Client: The target is the DUF5071 domain-containing protein from Rhizobium leguminosarum: MSELIDRLASEWGAEGFFHDMRKMSFSTNNAVRFLDLVESIDVSILSEREKKDAVLALWDQPFLALAYSDRCVEAGADFHEVQKWMVEISRVVRRKIEELLDAAPDREISSGVVSPNGSKMRLPGDKFDLDAVAQLAAADFPAIVPFLDDLVAWVADGNWPVARPVADLLVSIGADAVPALRQVLQGSDAIHQHFVLLLVGSRLSPDVAAALLGDLERLAGSPTPDQVREGVSELAEIILQKLDD

The starting minibinder is: DREFREFAERFLRSFRERVRDFRRDNRRDPSFRRDLQRFFPLFYDLFVRIIGRLFPNVSSREIREAFRWLARQL

Co-folded model of the target and the binder:
């Protein structure tokens, strides 16, 4: 295992960026050091095995940083500073992963997998990946159809930077987004349901919202305790009232 | 393929260690538990995409099935 992997792992050890975040402490100096470490990865000198190891070491770091960053803010870290660095970490790590993957063969043409990058489109890699959402929003509608079921996951928390842009996209798509929305509403995640109704469902045209009528009636009339606690039944009732008007 | 299976197992082991640490760190905060439950499908989809690019001869369906099988073992 290369010195690179050991240096990445050291950010989880004492004085490391992730170690501090696990203690609810956000350090700008450590964020800069971590970004410099990732940017220093020279893909051109890595073997195929070393590239795979580097991807393994990097792929989950923006997501985990994000999960701990919310706790840092709750413990007193400045929200805007934390968000700024989380967006930058997501951008830098994603770019490096793409460099590592571009040096390996891309299998979209050999496996029947439709390339999400046919026009440089891709799903967001984490909650800070605004560039991916912007590319999807700029695309012609038929090209984004394969992404719809996965996109709705990014509305799971309204505080995520990607949540509002994804919600705007889903509203603009309208009726073709309905199956993805229904999947969430028929599931068990009341917080996700809350934000789907708040950010998307309440903004749909009456004709499109009418396709969700059965789900809305169930959520309003027979909610689970979690759905009551998270305001899902109340949002469903509000949307139903608007449809009657 | 042995190389694919070994990589998938390393991936899931690393993920499980991070999830275990996250749970330990936030045991008393149920919002973190819900955040983890929301993030698992996104990790899953990202895993499928990354592995598909690293192992071009393995179909996306085969990768998804392998991940689900491995996750049940964890």
């Amino acid at each position: 295992m290369s010195e690179l992997i050991d240096r990445l792992a050291s950010e989880w050890g004492a004085e490391g960026f992730f170690h501090d975040m696990r203690k609810m402490s956000f350090s700008t100096n450590n964020a800069v050091r971590f970004l410099d470490l990732v940017e220093s990865i020279d893909v051109s000198i890595l073997s195929e095995r070393e590239k795979k190891d580097a991807v393994l070491a990097l792929w989950d770091q923006p997501f985990l940083a994000l999960a701990y960053s919310d706790r840092c803010v709750e413990a007193g870290a400045d929200f805007h500073e934390v968000q700024k660095w989380m967006v930058e970490i997501s951008r830098v790590v994603r770019r490096k992963i793409e460099e590592l993957l571009d040096a390996a063969p891309d299998r979209e043409i050999s496996s029947g997998v439709v390339s999400p990058n046919g026009s440089k489109m891709r799903l967001p890699g984490d909650k800070f990946d605004l560039d991916a959402v912007a590319q999807l929003a700029a695309a012609d509608f038929p090209a984004i159809v394969p992404f719809l079921d996965d996109l709705v996951a990014w509305v799971a928390d309204g505080n995520w930077p990607v949540a509002r842009p994804v919600a705007d996209l889903l509203v603009s798509i309208g009726a073709d987004a309905v199956p993805a929305l229904r999947q969430v509403l028929q599931g068990s995640d009341a917080i996700h349901q809350h934000f789907v109704l708040l950010l998307v469902g309440s903004r749909l045209s009456p004709d499109v919202a009418a396709a969700l009528l059965g789900d809305l009636e169930r959520l309003a009339g027979s909610p689970t305790p979690d759905q009551v606690r998270e305001g899902v039944s109340e949002l469903a009732e509000i949307i139903l009232q608007k449809l009657d008007d | 393929d042995r190389e694919f299976r070994e990589f998938a197992e390393r991936f899931l082991r690393s993920f499980r260690e991070r999830v275990r640490d996250f749970r330990r760190d936030n045991r008393r905060d149920p919002s973190f538990r819900r955040d983890l439950q929301r993030f698992f499908p996104l990790f899953y989809d990202l895993f499928v995409r990354i592995i598909g690019r690293l192992f071009p001869n393995v179909s996306s369906r085969e990768i998804r099935e392998a991940f689900r099988w491995l996750a049940r073992q964890l």

Consultant: Every structure and binding outcome here is a computed prediction, not a measurement.

Client: Does the E3D+R18I design bind less or more avidly than the starting one?

Consultant: Less avidly, by prediction. Binder Glu3 originally forms a salt bridge with target Lys52, while Arg18, also in the first helix, rests against target Trp12 and Leu64. Shorter side chains may forfeit both interactions, but this design has no reliable placement, and either change could be responsible. The starting design remains the incumbent.

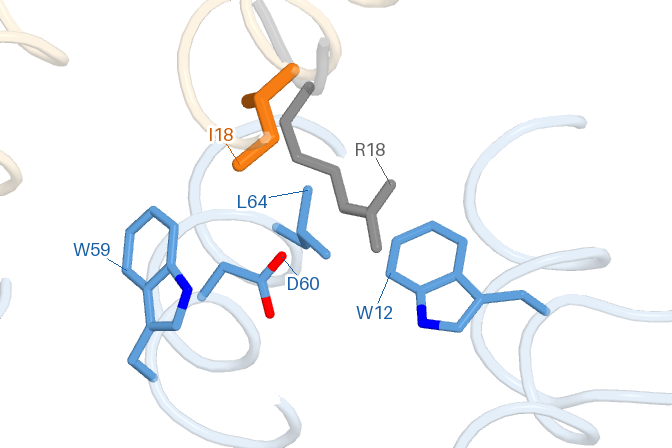
R18I near target Trp12, Trp59, Asp60 and Leu64, with the old side chain gray, the new one orange and target residues blue. Only one of the repeated predictions is pictured each time, with dashes for its possible hydrogen bonds; some don't hold up in repeat predictions, and the text doesn't count them.

Client: What does F43L do to affinity?

Consultant: It leaves predicted affinity about the same, so the incumbent stays. In the binder's second helix, Phe43 touches target Trp59 and Phe63; leucine reaches only Phe63. An aromatic ring seems dispensable here.

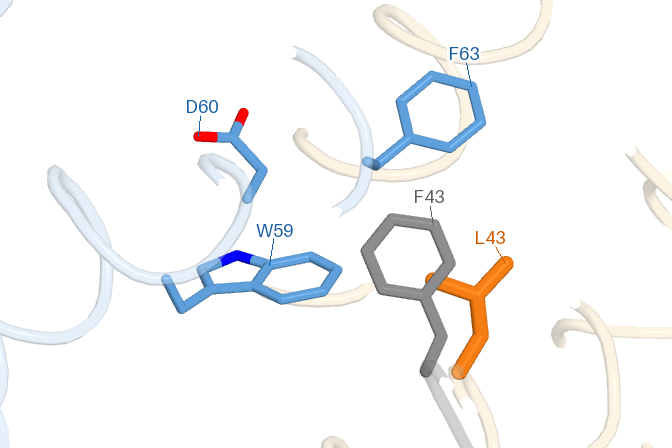
F43L beside target Trp59, Asp60 and Phe63.

Client: Tell me plainly whether R34K helps or harms binding.

Consultant: Neither, really, as modelled, and it isn't kept. Arg34, in the binder's second helix, leans on target Ile191. Lysine retains the charge but finds no lasting partner, suggesting that this contact contributes little.

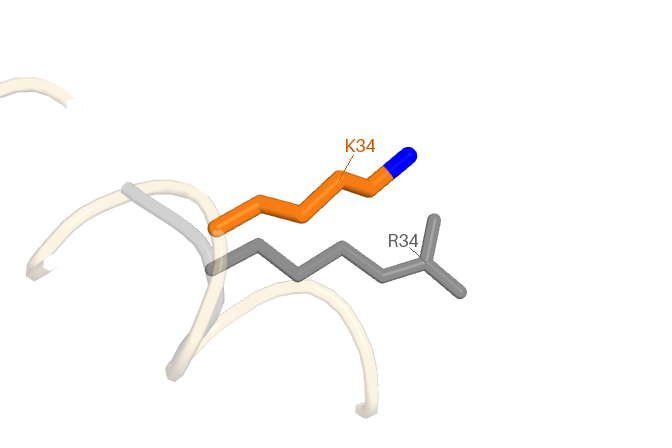
R34K, with the old binder laid onto the new pose and no target residue close enough to draw.

Client: Does the F11Y+R34A design lose affinity?

Consultant: Yes, a loss is predicted, with no dependable pose. In the incumbent, first-helix Phe11 nestles against target Leu56 and Trp59, and binder Arg34 meets target Ile191. Since the latter contact seems expendable, I suspect tyrosine's hydroxyl suits the greasy patch poorly, though neither change is isolated.

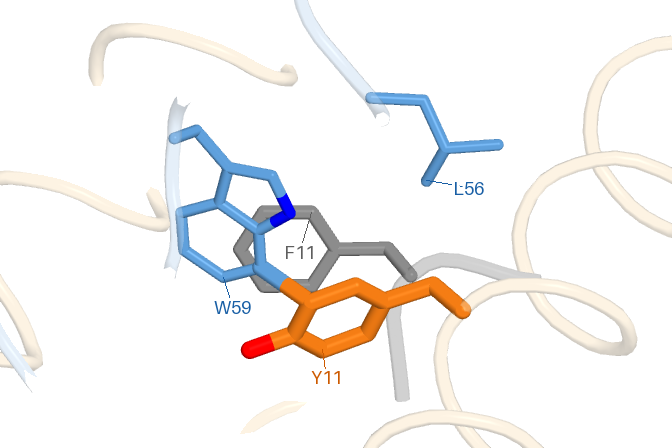
F11Y beside target Leu56 and Trp59.

Client: Does F39L+R49F strengthen or weaken the complex?

Consultant: It does neither in the prediction, so both second-helix changes are set aside. Binder Phe39 contacts target Phe63, Leu66 and Trp160, whereas the smaller leucine keeps only Phe63. Binder Arg49 merely grazes the target, while phenylalanine there lies against target Glu98 and Leu101. The binder shifts, and the gains and losses may cancel.

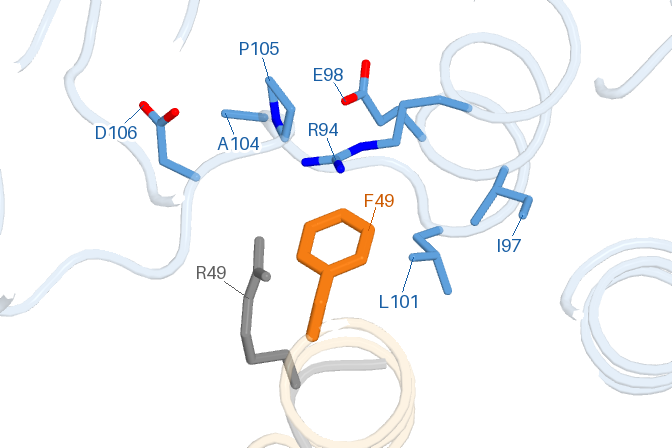
R49F with nearby target residues, including Ile97, Glu98 and Leu101.

Client: Does R18Y improve binding, or is it a liability?

Consultant: It's a predicted liability, leaving the binder's placement uncertain. This single change points to binder Arg18 itself. Its flexible stem lies along target Trp12 and Leu64, and a rigid, uncharged ring is probably a poor substitute.

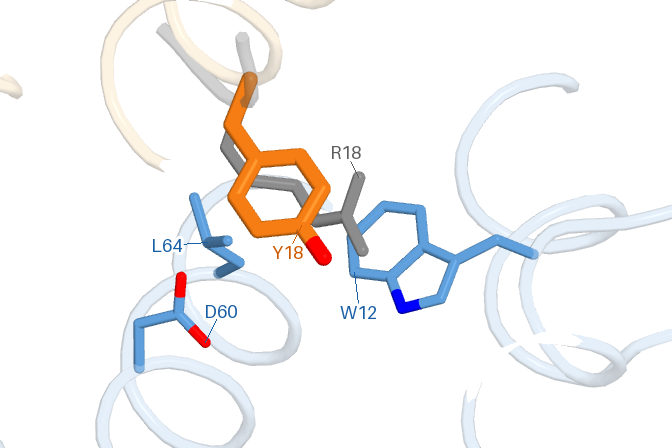
R18Y laid onto the earlier pose, near target Trp12, Asp60 and Leu64.

Client: Does R18Y+D25N bind less or more avidly than the incumbent?

Consultant: Less avidly, the prediction says. Besides replacing binder Arg18, it neutralizes first-helix Asp25, which forms a salt bridge with target Arg22 and a hydrogen bond with target Tyr68. No trustworthy pose emerges. Asparagine doesn't rescue the tyrosine change, but its own cost is unknown.

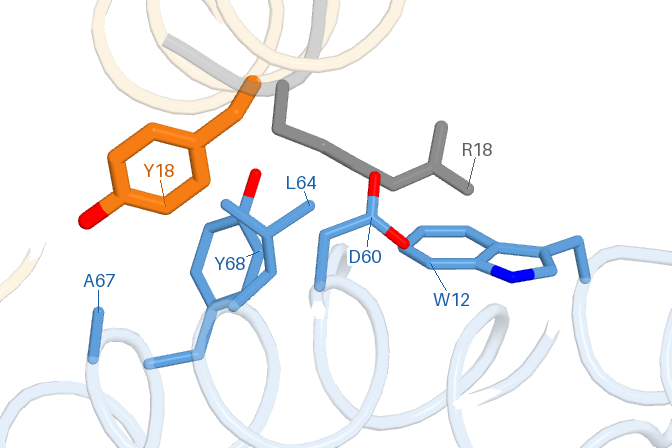
R18Y in the paired design, near target Trp12, Leu64, Ala67 and Tyr68.

Client: What does S59H do to affinity?

Consultant: Computed affinity is essentially unchanged, and so is the incumbent. Ser59, in a binder loop, only brushes target Arg107, and histidine makes no persistent contact. Elsewhere, binder Arg38 picks up target Trp160 and binder Phe39 picks up target Lys127, without evident benefit.

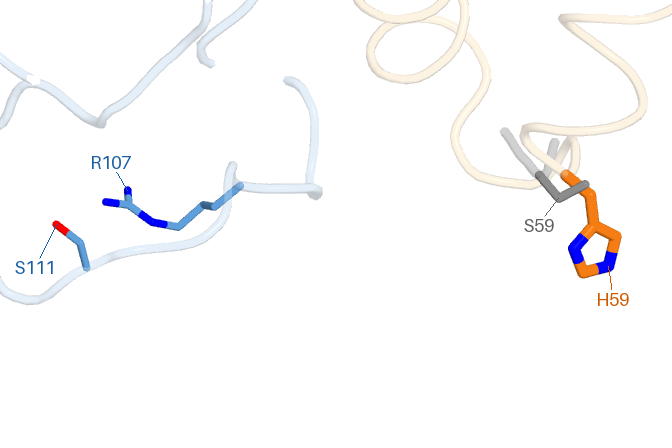
S59H near target Arg107 and Ser111.

Client: Does F22Y help or harm binding?

Consultant: Neither, by prediction, so binder Phe22 stays. Both rings sit against target Ala67 and Tyr68 from the first helix. The added hydroxyl appears tolerated but unrewarded.

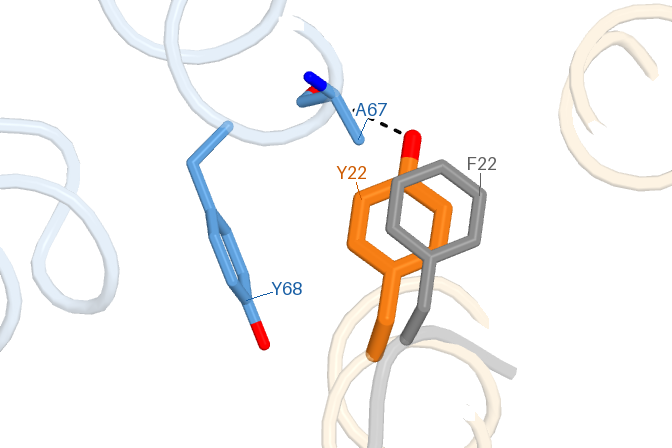
F22Y beside target Ala67 and Tyr68.

Client: Does the F43M design lose affinity?

Consultant: No, it gains predicted affinity and becomes the incumbent. Binder Met43 touches target Trp59 and Phe63, as phenylalanine does, and binder Asp45 no longer sits near the like charge of target Asp150. Methionine's flexible chain may fit these rings more comfortably while retaining the Trp59 contact that leucine loses.

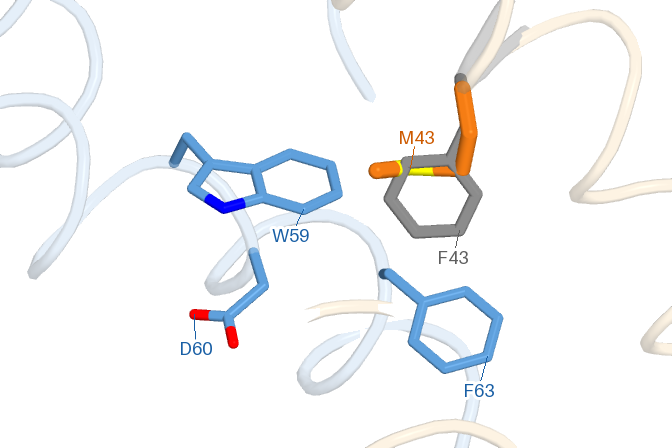
F43M beside target Trp59, Asp60 and Phe63.

Client: Does adding F47M strengthen or weaken the complex?

Consultant: It strengthens the modelled complex greatly and is carried forward. Phe47, in the binder's second helix, has no stable target contact, but methionine reaches target Trp59. The first helix gains too: Glu3 settles against target Lys52, Phe7 meets target Arg49, and Glu6 forms a salt bridge with that arginine. A suppler side chain may let both helices seat better.

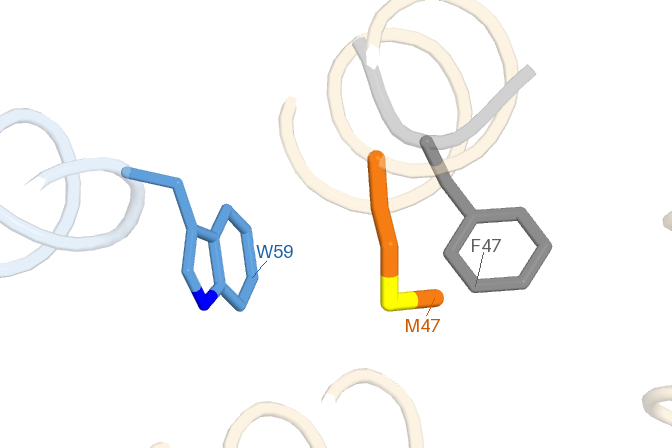
F47M beside target Trp59.

Client: Does R53V improve binding, or is it a liability?

Consultant: It's a liability, as computed. Arg53, in the binder's second helix, forms salt bridges with target Glu98 and Asp102 and touches Leu101. Valine keeps only Leu101. The binder shifts, making new contacts but parting its Phe15 from target Trp59. The charge plausibly anchors the incumbent's orientation.

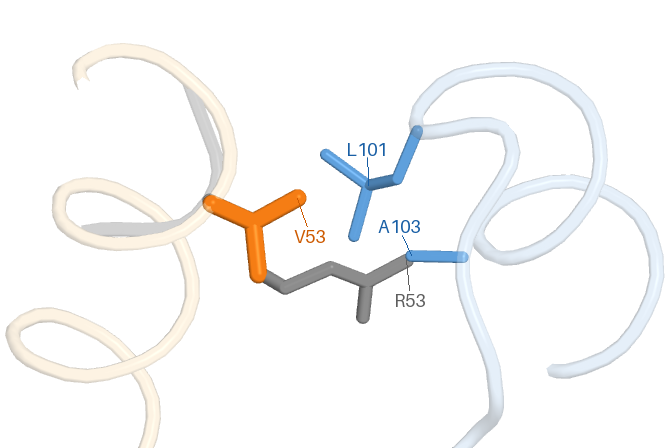
R53V near target Leu101 and Ala103, with the old binder laid onto the new pose.

Client: Does R34K+M43K bind less or more avidly than the incumbent?

Consultant: Far less avidly, by prediction. Binder Lys43 keeps target Phe63 and hydrogen-bonds to the backbone of target Gly125, but loses Trp59; the first helix's recent gains also vanish. A charge among aromatic rings is the likely problem. However, binder Arg34 now has a salt bridge with target Asp157 that lysine loses, so its earlier neutral result doesn't clear R34K.

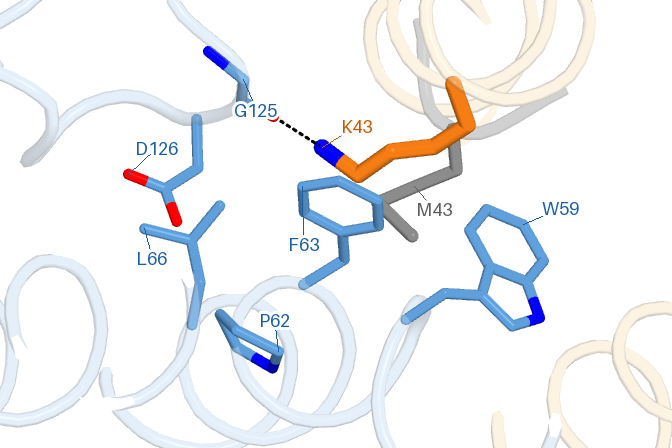
M43K among target residues including Trp59, Phe63 and Gly125.

Client: What does F40V+R53A do to affinity?

Consultant: It reduces expected affinity, so the incumbent stands. The pose moves, and second-helix position 40 trades target Phe63 for Pro146 and Phe147. Binder Ala53 still touches target Leu101 but cannot pair with Glu98 or Asp102. That echoes R53V, although losing the ring at 40 may also matter.

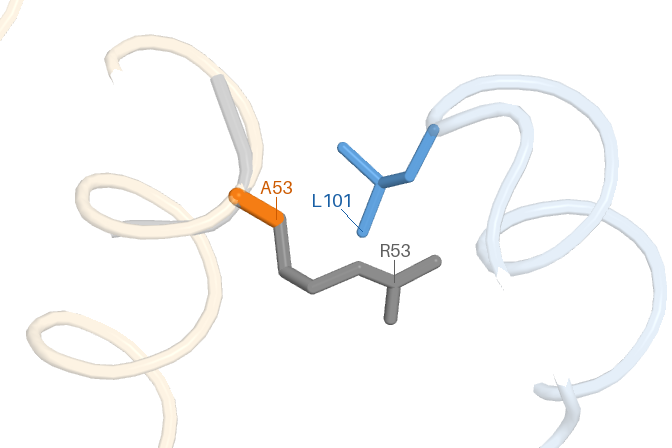
R53A near target Leu101, with the old binder laid onto the new pose.

Client: Tell me plainly whether S14Q+L42Q helps or harms binding.

Consultant: It helps predicted binding, giving a new incumbent. In the binder's first helix, Ser14 hydrogen-bonds to target Trp59 and Asp60. The longer glutamine keeps Asp60, and both touches target Leu56 and bonds to its backbone. In the second helix, position 42 leaves target Trp154 and Trp160 for Phe63. Binder Met43 also gains target Leu64, and binder Leu46 gains target Trp59. The fit around that patch seems closer, but neither change can take sole credit.

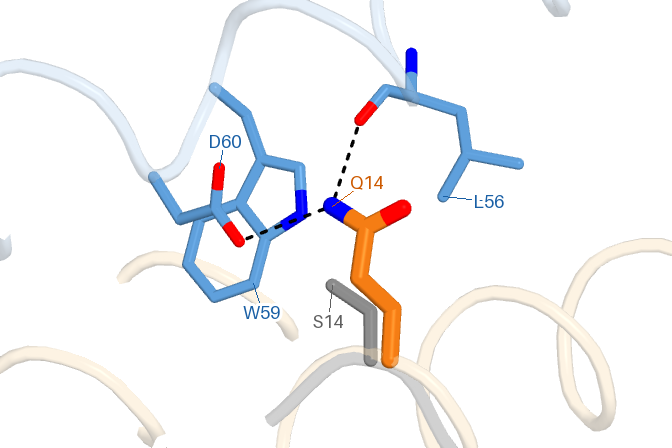
S14Q beside target Leu56, Trp59 and Asp60.

Client: Which design is best overall?

Consultant: The one carrying S14Q+L42Q+F43M+F47M, predicted to bind far better than the start, with a confidently modelled interface: DREFREFAERFLRQFRERVRDFRRDNRRDPSFRRDLQRFFPQMYDLMVRIIGRLFPNVSSREIREAFRWLARQL

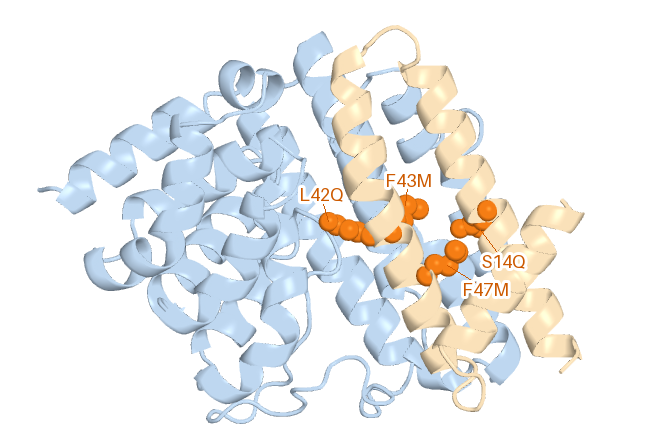
The final complex, with the target pale blue, the binder pale orange and side chains that differ from the start as orange spheres.

Client: What does this target want from a binder?

Consultant: The predictions favor hydrophobic cover over target Leu56, Trp59, Phe63 and Leu64. Flexible methionines at binder positions 43 and 47 have the clearest support, working beside the binder's Phe11 and Phe15. Glutamines at 14 and 42 are favored as a pair.

Around that core, they favor complementary charges: binder Arg18 by target Asp60, and binder Arg53 by target Glu98. The modelled interface also pairs binder Glu3 and Glu6 with target Arg49, and binder Asp21 and Asp25 with target Arg22, though their individual worth is untested.

They argue against replacing binder Arg18 with tyrosine or Arg53 with a small nonpolar residue and, less certainly, against a charge at 43 or a hydroxyl at 11. Extra contacts far from the core bring no evident predicted gain, whereas every improvement preserves or extends the packing around target Trp59.